# Mutating a nanobody against a Bacteroidota helix-turn-helix transcriptional regulator

Target, a helix-turn-helix transcriptional regulator from Bacteroidota: MNDKAYTKWEEMSDKSLLDTIGDFIQSHRLTQNKTQNQVAKDAGISRSTLSLLERGEKVRIDSLIQVLRVLHLLYIMDVFKIQQEISPIEYAKIKKKQRKQASHPKSKNNKKTDVEW

Starting nanobody, numbered sequentially rather than by an antibody scheme: QVQLQESGGGLVQPGGSLRLSCAASGSTSSISWVGWYRQPPGKQREWVATINRNGTTKYADSVKGRFAISRDNAKNTVYLQMNDLKPEDTAVYYCNAESDTGESWGQGTQVTVSS

Computed backbone of the complex, before any changes:
């Protein structure tokens, strides 16, 4: 296992973790050629709040979300999804169902499920 | 308030080097970061490099490995060492900084890379 990478986060202070988040925000803002004033205005927060965020200081979590939105970084919300664990019994039932579906794999599931936006 | 003055620009041949300086004065103890931007002829201003108070440095992809940003706290000066210069590095280079009172910008220094 890659214990060093996992253990490194758990060994870090809260301030160091906040610095990591702030560094991530600053890097993306800079790469997008945006100033703090511009991002703060678009996010509906003060420039001083954005400055605190980028320096790893305490800010409201909704301020972080507003900044992530302006910077097009909301994809990180995917890590907050709760993954459903399938019990061994449920897994066995799924495999049994899949064996029966293997006799007619395409015709049974061929629906017009185009991603219709 | 913070005042910034760039220097070190000039004409250099491709493959050459220049070191830009950004001298800060005024309320410098509140500076959180200093950065370099450039505006190539006929193009929009683009970010080049940043150094944070804690010493962390960041670079645009176009300059990684060729440019180095550094700081001399005793002189309140940030440097941009530019190596292996290319014609596309031709631009007016601006430093900027963030402090308690907001962002400050210098007036710029011209860098021209031409044979």

All structures and binding effects here are computed, not measured.

## 1. K58Q and S99K

With K58Q and S99K, predicted binding drops sharply, and no reliable pose emerges. Binder K58, in CDR2, starts with a salt bridge to target D23 and hydrogen bonds to Q26, S27 and the D23 backbone. Glutamine cannot form that salt bridge, a plausible cause, though the lysine added at peripheral CDR3 position 99 may contribute.

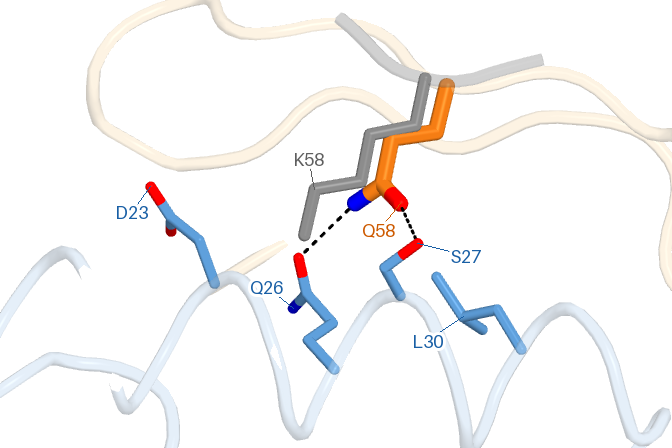
K58Q near target D23, Q26 and S27, with the old side chain gray, the new one orange and target residues blue. Throughout, dashed lines are the polar contacts of just the one model drawn; the description keeps to bonds found in a majority of the models.

## 2. S32A and N52P

The predicted consequence of S32A and N52P is weakened binding. Alanine removes the hydrogen bond from CDR1 to target R55, and proline removes the one from CDR2 to target Q26. Binder K58 also loses some hydrogen bonds. New contacts from binder E103 and W105 apparently fail to compensate.

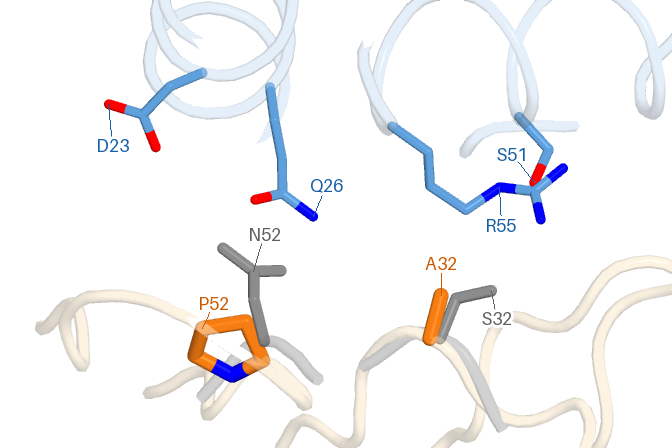
S32A and N52P with target Q26 and R55.

## 3. K58Y, E98N and E103A

Carrying K58Y, E98N and E103A, the binder is expected to attach far less firmly. It cannot be placed with confidence. Binder E98, in CDR3, normally pairs with target R47, hydrogen-bonds to S51 and rests against Q36. Neutralizing both it and K58 removes two salt bridges, probably costing more than trimming the lightly engaged E103.

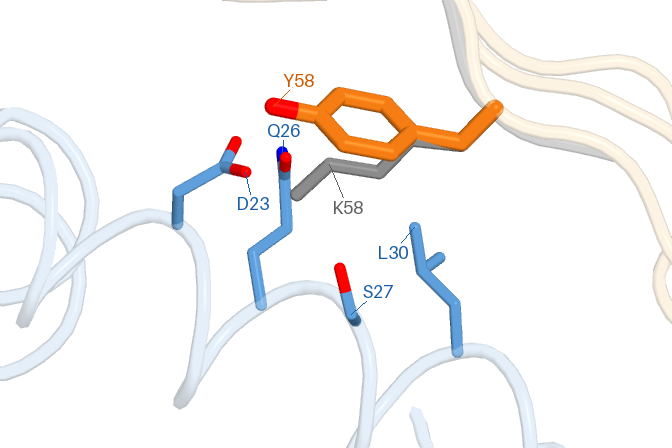
K58Y overlaid on the earlier pose, beside target D23, Q26 and S27.

## 4. N52K and G102D

N52K and G102D may leave the binder about as potent at binding as the current lead, by prediction. Binder position 52 trades its hydrogen bond to target Q26 for a salt bridge with D23, perhaps an even exchange. Position 102 only grazes target R47 either way. The starting design remains the lead.

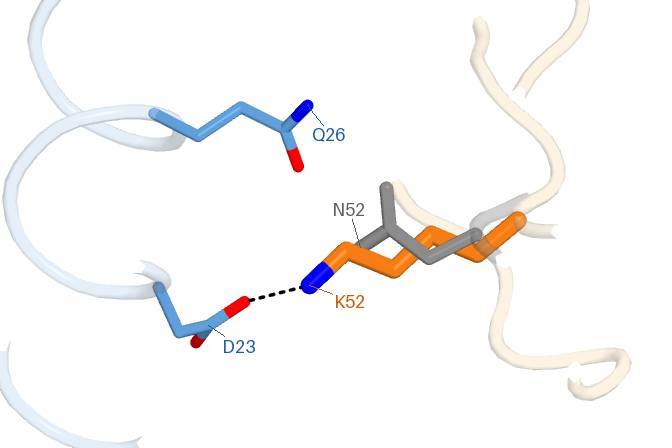
N52K with target D23 and Q26.

## 5. W33P and E98L

With W33P and E98L, the modelled interaction is much weaker than the current lead's, with no trustworthy pose. Both original side chains lie against target Q36. Leucine offers no charge to target R47, and proline may distort CDR1, so either could be responsible.

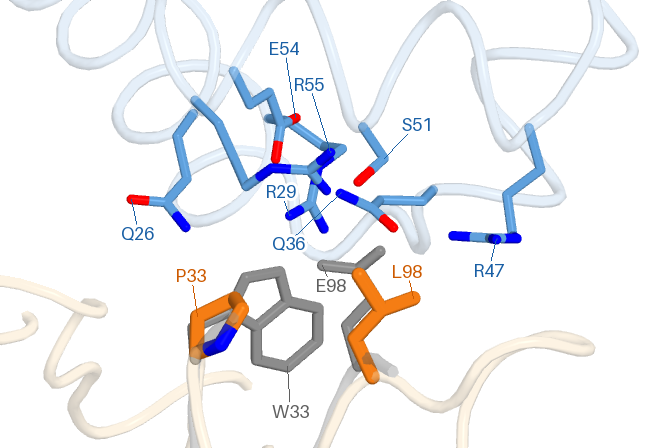
W33P and E98L overlaid on the earlier pose, near target Q36, R47 and S51.

## 6. K58R and E98D

For K58R and E98D, predicted binding goes down steeply. Both mutations keep their charge, yet the complex has no dependable pose. Arginine's broad, flat tip may not reproduce lysine's bonds to target D23, Q26 and S27, but this pair alone cannot assign blame.

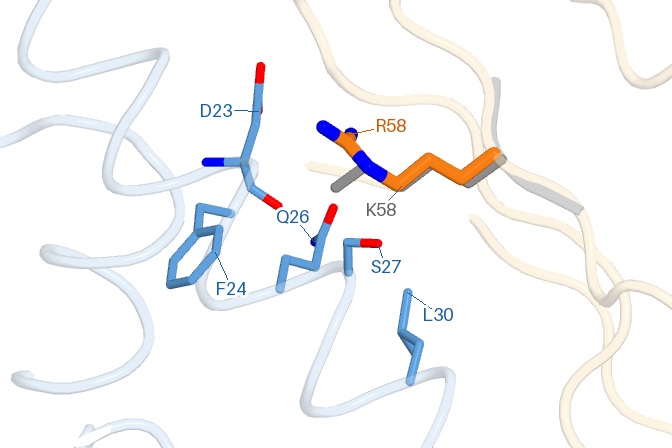
K58R beside target D23, Q26 and S27.

## 7. T56R and E98R

T56R and E98R result in greatly weakened predicted binding, and no clear pose. Binder T56, in CDR2, has no stable target contact to lose. The likelier problem is the charge reversal at 98, which would turn attraction to target R47 into repulsion.

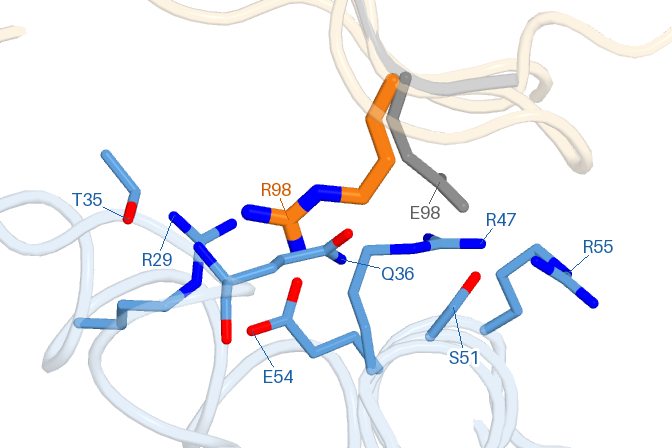
E98R overlaid on the earlier pose, near target R29, R47 and R55.

## 8. T50S, E98D and E103S

Carrying T50S, E98D and E103S, the binder should hold on far less firmly, according to the model. Its placement is uncertain. Serine at CDR2 position 50 lacks a methyl group that may help cover target L30, and serine at 103 has less reach toward target T35, Q36 and N37. Position 98 stays acidic, and the old contacts single out no culprit.

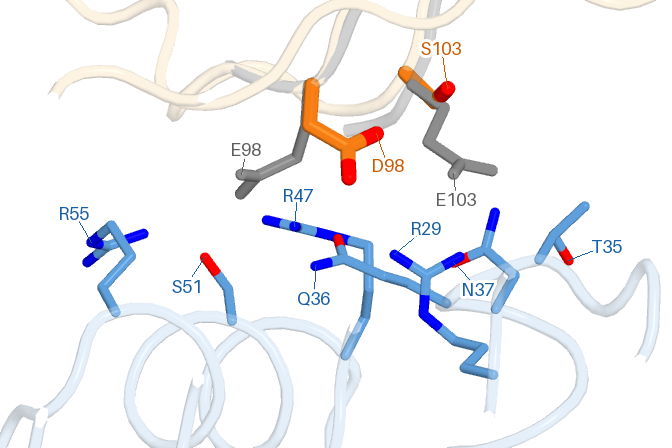
E98D and E103S overlaid on the earlier pose, near target Q36, N37 and R47.

## 9. N52L and K58Q

N52L and K58Q are predicted to make the binder much less potent than the current lead. No convincing pose forms. Both original residues hydrogen-bond to target Q26. Leucine cannot, and glutamine again forfeits the charge opposite target D23, so CDR2 probably loses its grip on this polar helix face.

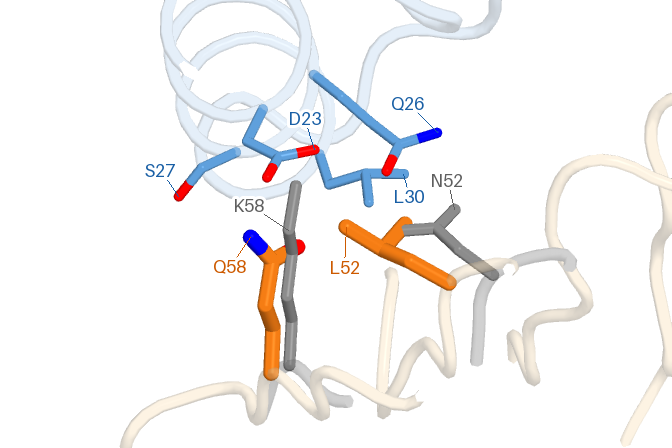
N52L and K58Q with target D23, Q26 and S27.

## 10. S32I, W33H and E103Y

With S32I, W33H and E103Y, the computed interaction falls far below the current lead's, and the pose is unresolved. Isoleucine cannot keep serine's hydrogen bond to target R55, histidine offers target Q36 a smaller ring, and tyrosine replaces an acid near target N37. Their effects cannot be separated.

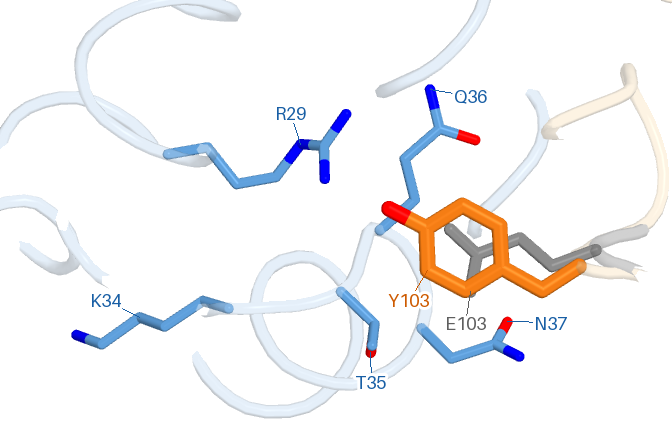
E103Y overlaid on the earlier pose, beside target T35, Q36 and N37.

## 11. K58N and S99W

Predicted binding falls heavily with K58N and S99W, again without a credible pose. Asparagine is too short and too neutral to imitate lysine at target D23. Tryptophan adds bulk near target R47, but the repeated losses whenever binder K58 changes make that position the stronger suspect.

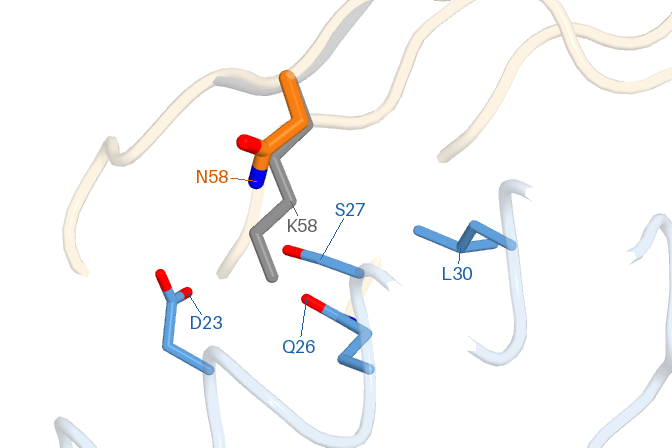
K58N overlaid on the earlier pose, near target D23, Q26 and S27.

## 12. S32H and E98D

The expected consequence of S32H and E98D is greatly strengthened binding. Binder H32 lies against target R55 without serine's hydrogen bond, possibly because a ring suits arginine's flat tip. D98 keeps the contacts with target Q36, R47 and S51, and framework W105 gains contact with target T35.

Aspartate is therefore tolerated at 98, which casts suspicion on its companion mutations in variants 6 and 8. This variant becomes the current lead.

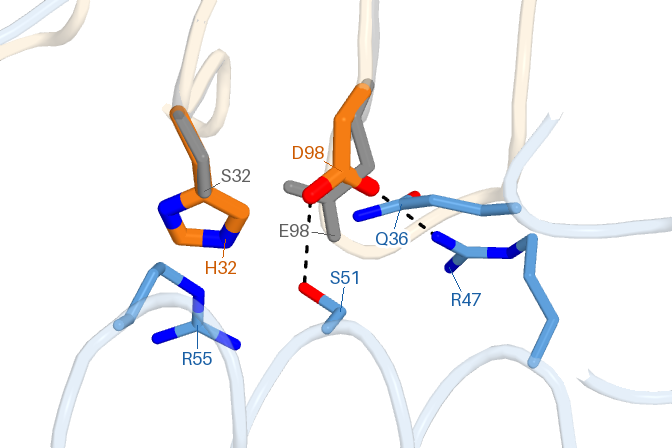
S32H and E98D with target Q36, R47, S51 and R55, the old binder overlaid on the new pose.

## 13. S30Y and D98L

Carrying S30Y and D98L, the binder is predicted to attach much less firmly, with no settled pose. Binder S30, in CDR1, only brushes target W117, whereas D98 pairs with target R47. As in variant 5, putting leucine in this polar site is the likely cost.

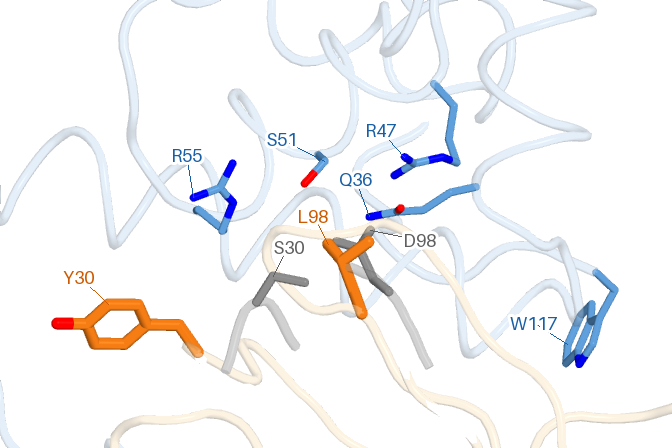
S30Y and D98L with target R47, S51 and W117.

## 14. I31L and R53F

I31L and R53F leave the binder's predicted potency about equal to the current lead's. In CDR1, position 31 loses its contact with target W117. In CDR2, position 53 loses its faint contacts with target V115 and W117. The target's tail seems to contribute little, and neither mutation is kept.

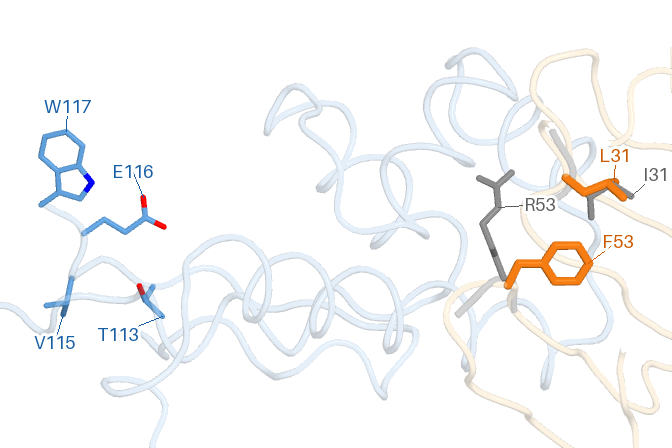
I31L and R53F near target V115 and W117.

## 15. I31W and N54I

With I31W and N54I, the modelled interaction is far weaker than the current lead's. Contacts with target W117 and T113 vanish, but variant 14 suggests the tail is dispensable. More telling may be the lost hydrogen bonds from binder N52 to target Q26 and from binder K58 to the target D23 backbone. These hint at a shifted CDR2 without fully explaining so large a drop.

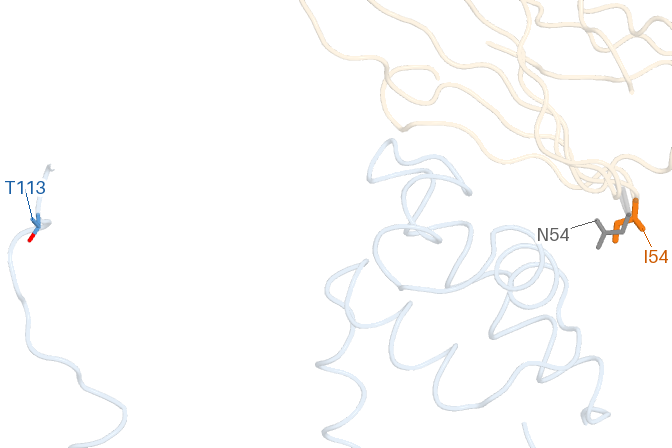
N54I beside target T113.

## 16. W33N and G102R

For W33N and G102R, predicted binding goes up. Binder N33 only skims target Q26 and Q36, so tryptophan's bulk is not essential, and R102 hardly meets target R47. The gains lie elsewhere in CDR3: the D100 backbone hydrogen-bonds to target R47, while E103 rests on target T35 and bonds to the Q36 backbone. The loop may sit better, though neither mutation can be credited alone. Both join the current lead.

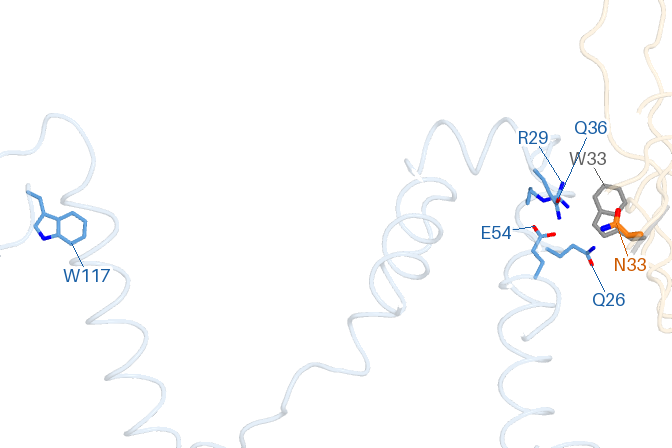
W33N with target Q26, R29 and Q36.

## 17. H32Y, K58P and T101L

H32Y, K58P and T101L bring a large loss of predicted binding. Binder Y32 still lies against target R55, and L101 remains marginal. P58, however, gives up all of lysine's polar contacts and merely grazes target L30, making it the likeliest cause. Binder T50 also leaves target L30, and E103 loses its bonds to the backbone of target Q36 and N37.

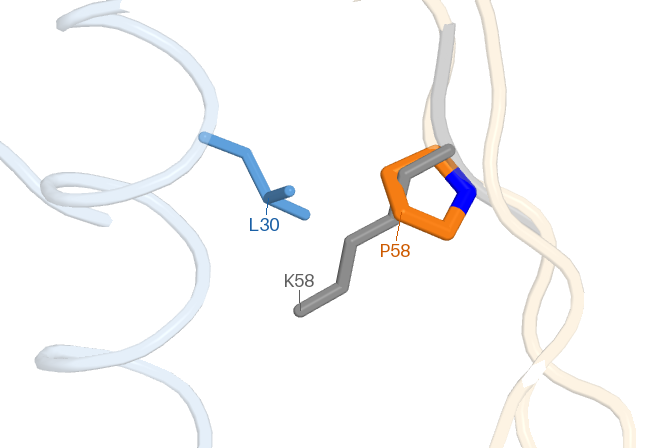
K58P beside target L30, the old binder overlaid on the new pose.

## 18. T56G, D98E and T101D

Carrying T56G, D98E and T101D, the binder is expected to attach more firmly. In the current lead, binder D98 now only rests against target Q36. The longer glutamate adds a hydrogen bond there and a salt bridge to target R29, despite approaching the like-charged E54. Binder G56 has no stable target contact, and D101 stays peripheral.

Framework Y37 takes over from E103 against target T35, and E103 settles on target Q36. These gains plausibly outweigh the hydrogen bonds that binder N52 and K58 lose. All three mutations are kept.

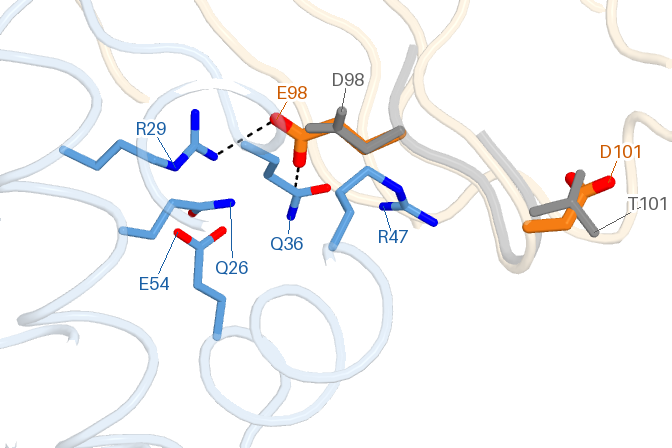
D98E and T101D with target R29, Q36, R47 and E54.

## The best design and what the target favors

Variant 18 is the best overall, with a confidently modelled interface and far stronger predicted binding than the start. It carries S32H, W33N, T56G, T101D and G102R, with position 98 back at glutamate.

Final sequence: QVQLQESGGGLVQPGGSLRLSCAASGSTSSIHNVGWYRQPPGKQREWVATINRNGGTKYADSVKGRFAISRDNAKNTVYLQMNDLKPEDTAVYYCNAESDDRESWGQGTQVTVSS

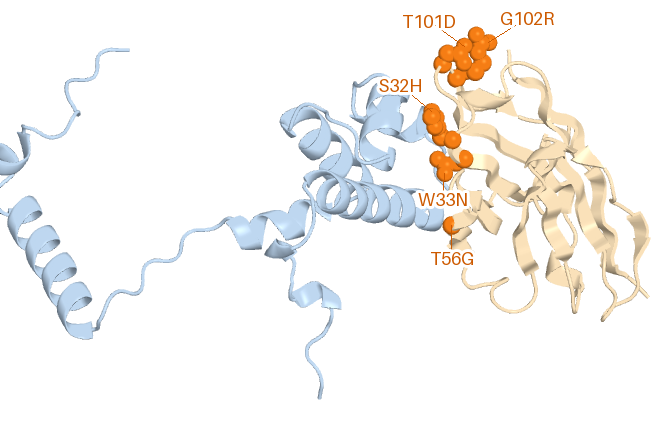
The final complex, with the target pale blue, the binder pale orange and side chains that differ from the start as orange spheres.

The predictions favor two charged anchors on the binder. One is lysine at 58, facing target D23, Q26 and S27. The other is an acid at 98, beside target Q36 and within reach of R47 or R29. Every variant replacing that lysine, even with arginine, or removing that acid fares far worse, although each carries other mutations too.

Around these anchors, the models favor binder H32 against target R55, the backbone of binder S99 and D100 bonding to target R47, and binder E103 engaging target Q36 and N37. The framework supplies aromatic packing, with W47 on target L30 and T31, and Y37 and W105 on target T35. Binder position 33 can be small and polar, and contacts with the target's tail look optional.

The predictions argue against losing K58, against a neutral or positive residue at 98 and, more tentatively, against proline or new hydrophobic side chains at CDR2 positions 52 and 54.